Client: The target is a helix-turn-helix domain-containing protein from Megamonas hypermegale: MIHKIDNKALGTKISCFRRLKGYTQAQLAERTGVSLSYIAKIESGLVSNCVSLPVVNDIAKELDISIDDLVDSNKKIIMG

My starting nanobody, numbered sequentially along the chain, is: QVQLVESGGGLVQAGGSLKVSCAASGRTSGIVDTAWFRQAPGKEREFVSGIYLGDIEIYADSVKGRFTISRDNTKNTVSLQMDSLKPEDTAVYYCAADVNAAGRGNLLKNFDYWGQGTQVTVSS

In silico complex, binder last:
Amino acid sequence: MIHKIDNKALGTKISCFRRLKGYTQAQLAERTGVSLSYIAKIESGLVSNCVSLPVVNDIAKELDISIDDLVDSNKKIIMG
Amino acid sequence: QVQLVESGGGLVQAGGSLKVSCAASGRTSGIVDTAWFRQAPGKEREFVSGIYLGDIEIYADSVKGRFTISRDNTKNTVSLQMDSLKPEDTAVYYCAADVNAAGRGNLLKNFDYWGQGTQVTVSS
């Protein structure tokens, strides 16, 4: 079964993990090589197409998490 | 422009339960994140649990499986159900809320609004 990724859900997950890492959107953009405006669009769910896998992977690596953490429908996160 | 009031604190024996609540008033429609922190005497304030945009729940490892955060948007209230309480959970519990998630660097410390706190005391 192909699970369709909701851009809004993905963006919300990215925002949460970014903030857990202690980064501003600008810091995440700088460290991943993605424009600040694109990070803002991603986090708000306003991208018109799917976020590319390379971009999602770069974000996950920078936040020290897996791609699965970002795309999993699980809404409970344990720190630690 | 937002006021937060905690309630539900008190004295409870180890193994017991308490529910603390955070009621928001004022311009509450802009609140996107609400979190609970706690501070024991002589210790740094620490993150306990938060509920964020998209109803994502985050828990500190020390409270996983024992605490449950919930949000009631009709009452502008966020509650923390605390079960299996231990003396180590004794602290002042603070509610915090944020209206702008985009520019925040440290989700665990920097919130726009803070309540005055409610004391939770767990006796052995």

Consultant: All structures and outcomes here come from computation, not from measurements of binding.

Client: Assess whether Asp98→Glu/Leu108→Phe damages binding to the target.

Consultant: It doesn't; predicted binding improves greatly, making this the working design. In CDR3, Glu98 keeps the salt bridge to target Arg19, and Phe108, like the leucine, lies against target Leu20 and Met79. Binder Asp55 also gains a salt bridge to target Lys75. Longer reach and a broader hydrophobic face may help, but neither substitution is tested alone.

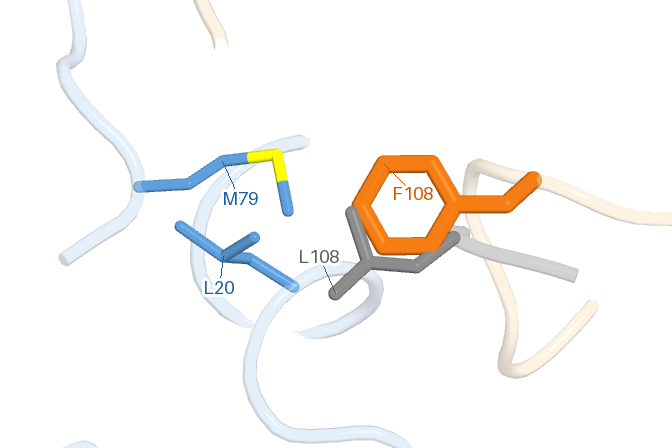
Leu108→Phe beside target Leu20 and Met79, with the old side chain gray, the new one orange and target residues blue. These views use one predicted model apiece and draw its polar contacts as dashes; only those that persist from model to model count as bonds in the text.

Client: Can I order Ile58→Phe/Arg104→Gly without worrying about losing binding?

Consultant: No, binding likely drops sharply, and no reliable complex emerges. Ile58 in CDR2 rests on target Ile77 and Met79, where a ring may not fit. Arg104 in CDR3 has a backbone hydrogen bond with target Arg18, which glycine's flexibility could unsettle.

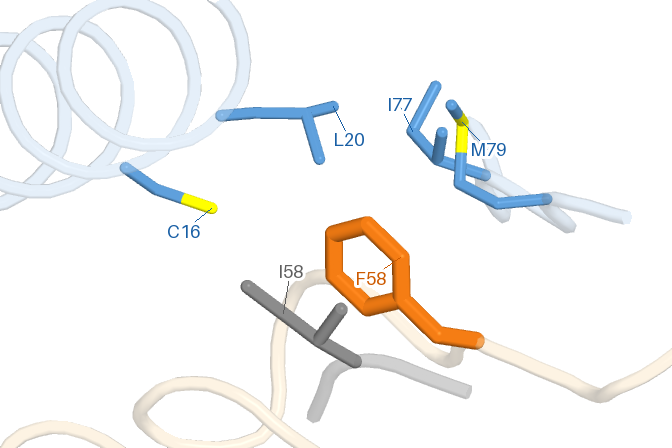
Ile58→Phe with target Cys16, Leu20, Ile77 and Met79.

Client: Could Tyr52→Phe/Asp55→Asn give the binder a tighter hold on the target?

Consultant: No, the predicted hold stays similar, so the working design stands. In CDR2, Phe52 settles against target Cys16, which tyrosine only grazed, while neutral Asn55 gives up the salt bridge to target Lys75. The changes may offset each other, or both matter little.

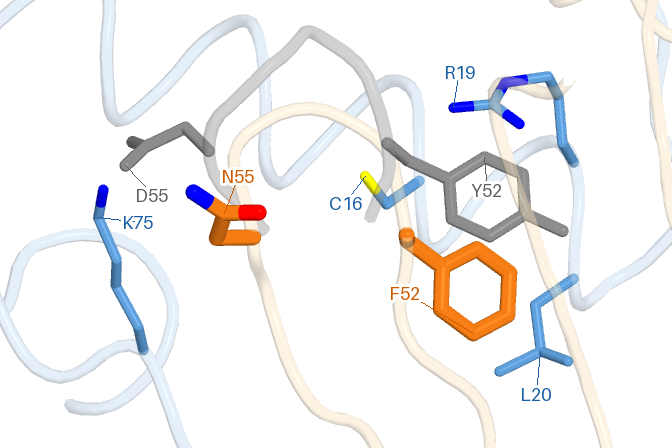
Tyr52→Phe/Asp55→Asn with target Cys16, Arg19, Leu20 and Lys75.

Client: Assess whether Ile56→Trp/Arg104→Gln damages binding.

Consultant: It does; predicted binding suffers badly, leaving the binder's placement uncertain. Ile56 in CDR2 nestles between the target's helix, at Thr12, Lys13 and Cys16, and its Lys75 and Ile77. Tryptophan is plausibly too bulky there, though losing binder Arg104 could also be responsible.

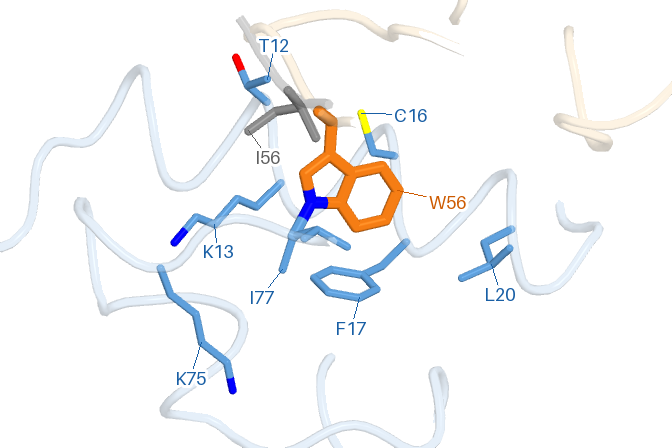
Ile56→Trp amid target Thr12, Lys13, Cys16, Phe17, Leu20, Lys75 and Ile77.

Client: Is Asp55→Pro/Phe108→Ala safe to order?

Consultant: No, binding likely falls steeply, with no trustworthy docking. Proline removes the charge that pairs with target Lys75 and constrains the CDR2 backbone. Alanine probably leaves a gap over target Leu20 and Met79.

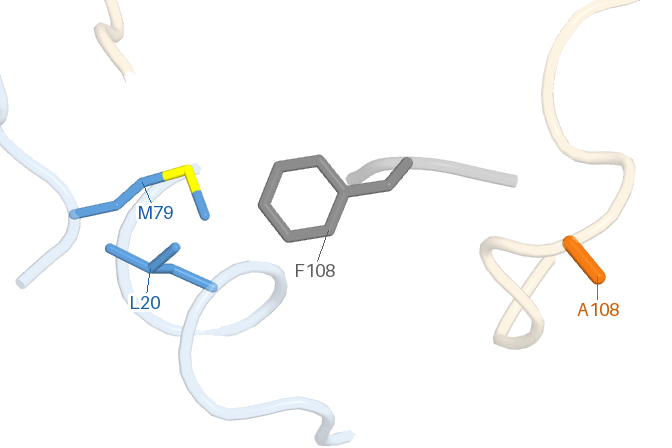
Phe108→Ala, laid onto the earlier design's pose, with target Leu20 and Met79.

Client: Could Ile58→Met/Leu107→Trp tighten the hold?

Consultant: No, a far looser hold is predicted, without a dependable structure. Leu107 in CDR3 fits against target Arg19 and Leu20, and tryptophan may crowd that helix. Methionine also trades isoleucine's strand-favoring branched shape for a flexible chain. I can't separate the two effects.

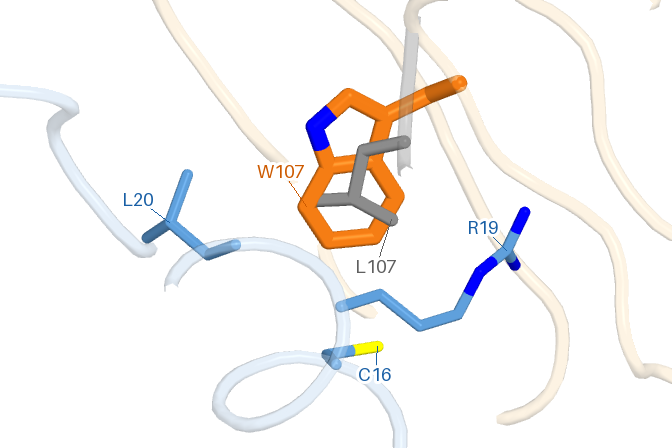
Leu107→Trp, overlaid on the earlier pose, with target Cys16, Arg19 and Leu20.

Client: Assess whether Glu57→Trp/Ile58→Leu damages binding.

Consultant: It does; modelled binding suffers heavily. Binder Glu57 pairs backbone to backbone with target Lys75 and Ile77, whereas Trp57 pairs with Ile77 and Met79, suggesting that the strands slip out of register. Binder Leu58 keeps target Met79 but loses Ile77, and the salt bridge to target Lys75 disappears.

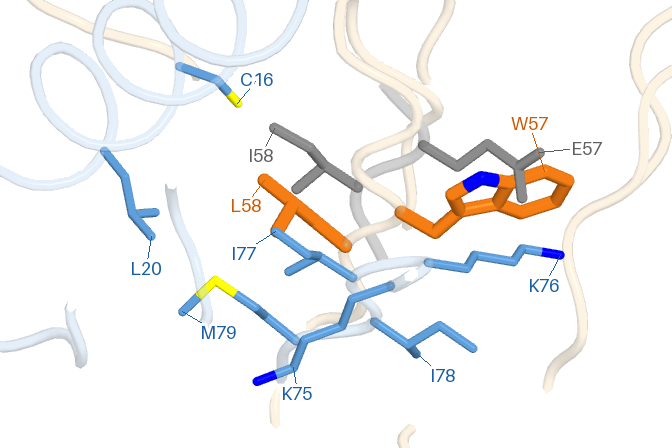
Glu57→Trp/Ile58→Leu with target Cys16, Leu20 and Lys75 through Met79.

Client: Can I order Tyr59→Arg/Asn106→Ile without risking binding?

Consultant: No, expect a large drop, with no convincing bound arrangement. Tyr59 in CDR2 bonds to the backbone of target Ile77 and Met79 while covering Lys76 and Ile78. Arginine would put positive charge near that lysine. Isoleucine might distort CDR3 where Asn106 makes a backbone hydrogen bond with target Arg19.

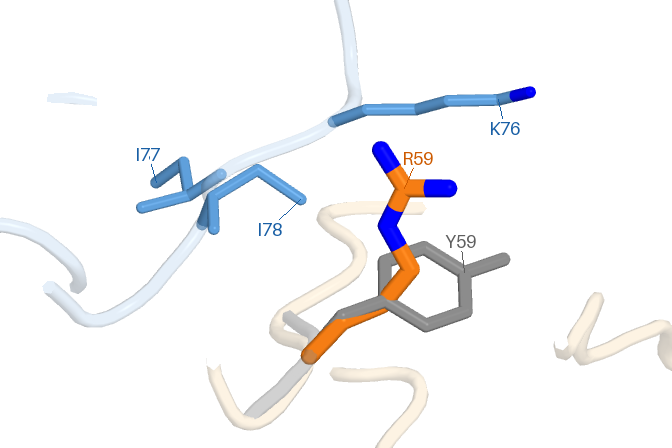
Tyr59→Arg, placed on the earlier pose, with target Lys76, Ile77 and Ile78.

Client: Could Leu53→Tyr/Gly103→Asp give a tighter hold?

Consultant: No, the computed hold is much looser. In CDR2, Tyr53 extends leucine's contact with target Thr12 to Ser15 and Cys16, and hydrogen bonds to Ser15 and Arg19. In CDR3, Asp103 still meets target Gln25, but glycine's backbone-to-backbone bond is gone, as is binder Asn106's bond to target Arg19. The loop may need glycine's freedom; added contacts guarantee nothing.

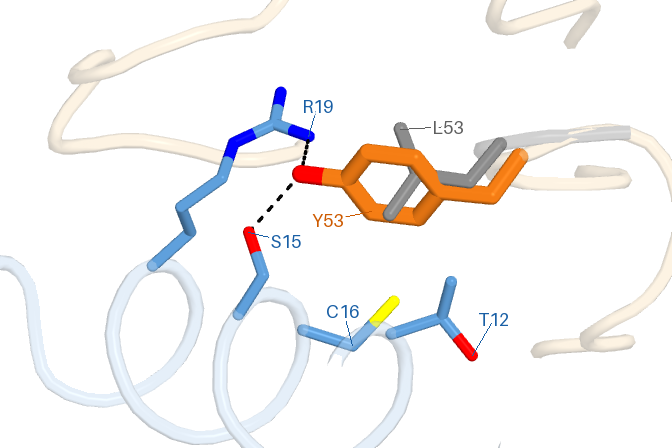
Leu53→Tyr with target Thr12, Ser15, Cys16 and Arg19.

Client: Assess whether Ile58→Thr/Ala101→Asn damages binding.

Consultant: It does; predicted binding suffers severely, and the pose becomes unreliable. Threonine keeps the branching but brings a hydroxyl to hydrophobic target Ile77 and Met79. Ala101 in CDR3 only brushes target Arg19, so asparagine might instead disturb the loop itself.

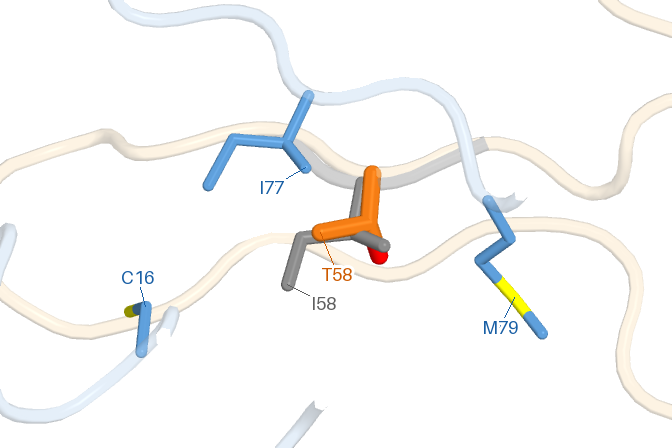
Ile58→Thr, superposed on the earlier pose, with target Cys16, Ile77 and Met79.

Client: Can I order Ala101→Gly on its own without worrying?

Consultant: No, binding likely drops a long way, with no credible complex. Alanine's faint contact with target Arg19 hardly explains that. My inference is that it helps CDR3 keep its shape.

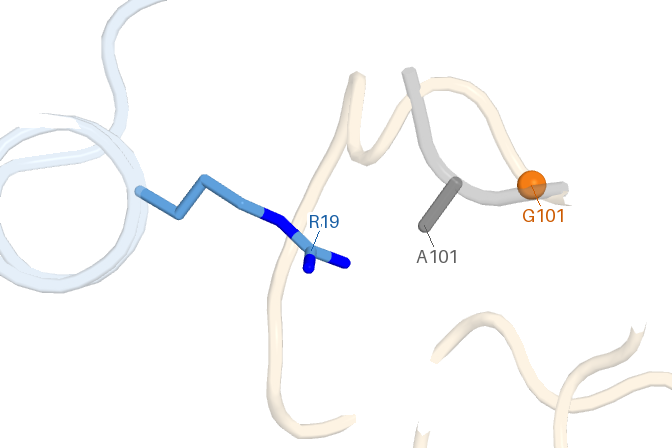
Ala101→Gly, set onto the earlier pose, with target Arg19.

Client: Could Phe108→Tyr strengthen the hold?

Consultant: No, the predicted hold is far looser and the placement doubtful. The only addition is a hydroxyl, on the ring that meets target Leu20 and Met79. That spot probably lacks room or a partner for a polar group.

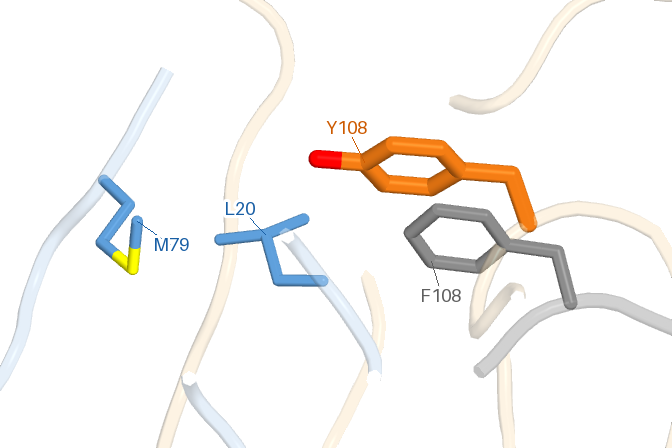
Phe108→Tyr with target Leu20 and Met79.

Client: Assess whether Phe111→Leu damages binding.

Consultant: It doesn't; predicted binding improves, and this becomes the working design. Neither side chain at this CDR3 position steadily touches the target, so the effect is presumably indirect. Binder Tyr52 gains a hydrogen bond to target Ser15 and closer contact with Cys16, although binder Phe108 loses target Leu20.

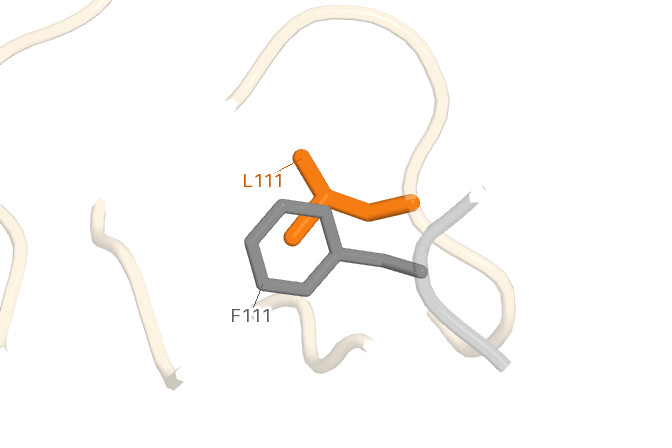
Phe111→Leu, with no target residue near enough to draw.

Client: Can I order Glu98→Asp/Ala101→Gly without losing binding?

Consultant: No, binding likely drops markedly. Both binder positions lose touch with target Arg19, breaking Glu98's salt bridge. Aspartate made that bridge in the starting design, so its shorter reach can't be the whole explanation. Gly101, already harmful alone in the predictions, is the stronger suspect.

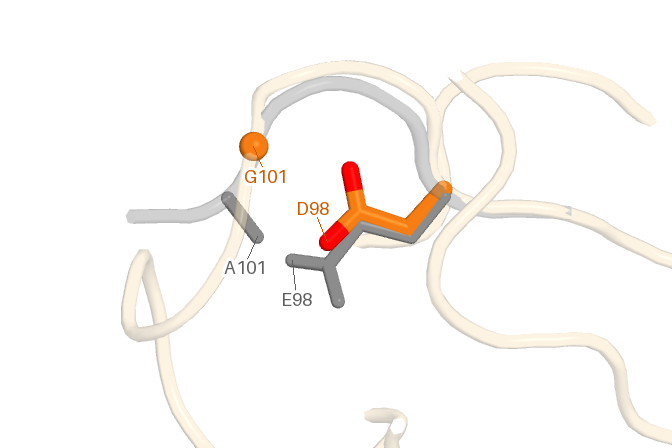
Glu98→Asp/Ala101→Gly, with the old binder laid onto the new pose and no target residue within drawing range.

Client: Could Gly54→Leu/Asn106→Asp give a tighter hold?

Consultant: No, a looser hold is predicted. Leu54 in CDR2, like the glycine, finds no steady partner. Asp106 merely skims target Arg19 and Gly22, without asparagine's backbone bond to Arg19. A negative charge near arginine needn't help if the loop shifts.

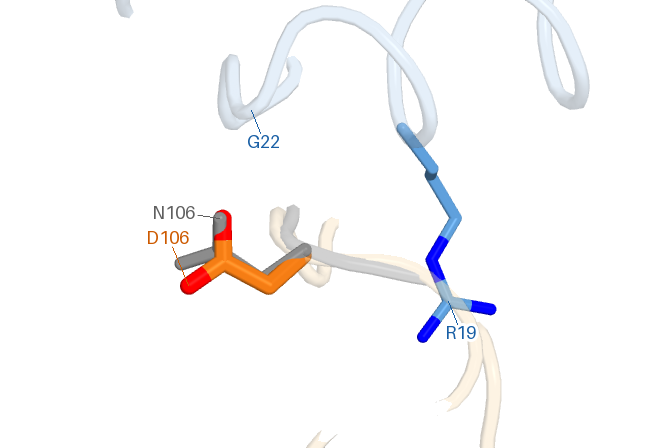
Asn106→Asp with target Arg19 and Gly22.

Client: Assess whether Asp33→Phe/Gly54→Leu damages binding.

Consultant: It doesn't; predicted binding improves, and both substitutions enter the working design. Phe33 in CDR1 gives up aspartate's salt bridge to target Arg19 and makes no lasting contact. Leu54 now lies against target Lys8 and Thr12, with a backbone hydrogen bond to Lys75, and binder Ile58 and Phe108 regain target Leu20. Leu54 made no such contacts in the previous round, so its benefit may depend on the accompanying substitution.

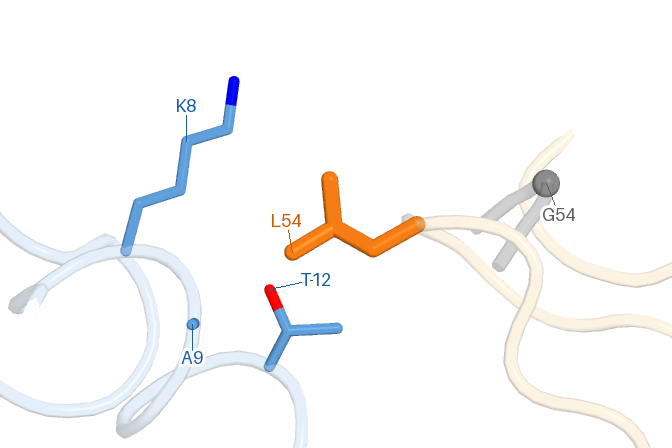
Gly54→Leu, with the old binder laid onto the new pose, beside target Lys8, Ala9 and Thr12.

Client: Which design comes out best overall?

Consultant: The one carrying Asp33→Phe/Gly54→Leu/Asp98→Glu/Leu108→Phe/Phe111→Leu. It has a confidently modelled interface and is predicted to bind far better than the start: QVQLVESGGGLVQAGGSLKVSCAASGRTSGIVFTAWFRQAPGKEREFVSGIYLLDIEIYADSVKGRFTISRDNTKNTVSLQMDSLKPEDTAVYYCAAEVNAAGRGNLFKNLDYWGQGTQVTVSS

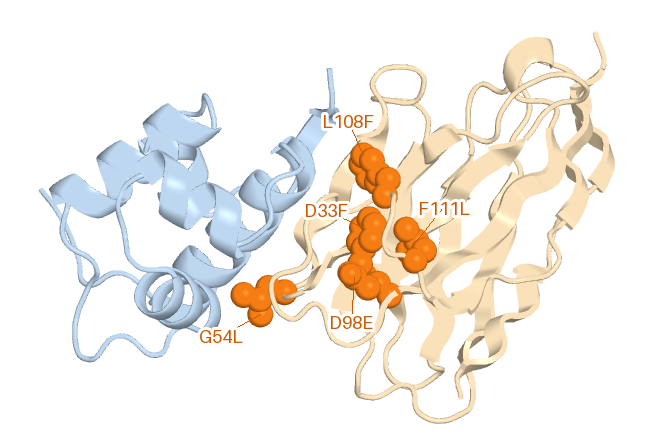
The whole final complex, target pale blue and binder pale orange, with side chains that differ from the start as orange spheres.

Client: So what does this target want from a binder?

Consultant: The predictions favor a strand paired with the target's own, through binder Glu57, Tyr59 and Asp61 against the backbone of target Lys75, Ile77 and Met79. Beside it, they favor closely fitted hydrophobic side chains: binder Ile56 at target Thr12, Lys13 and Ile77, and binder Ile58, Leu107 and Phe108 around target Leu20, with Ile58 and Phe108 also covering Met79. Binder Tyr52 and Leu54 extend the contact along the target's helix. Target Arg19 suits an acidic partner, binder Glu98, plus backbone bonds from CDR3, while the salt bridges from binder positions 33 and 55 appear dispensable.

The clearest things to avoid in the binder are glycine at 101 and tyrosine at 108. The predictions also disfavor tryptophan at 56, 57 or 107, alanine at 108, and replacing Ile58, Tyr59, Gly103, Arg104 or Asn106, though those warnings all come from paired substitutions.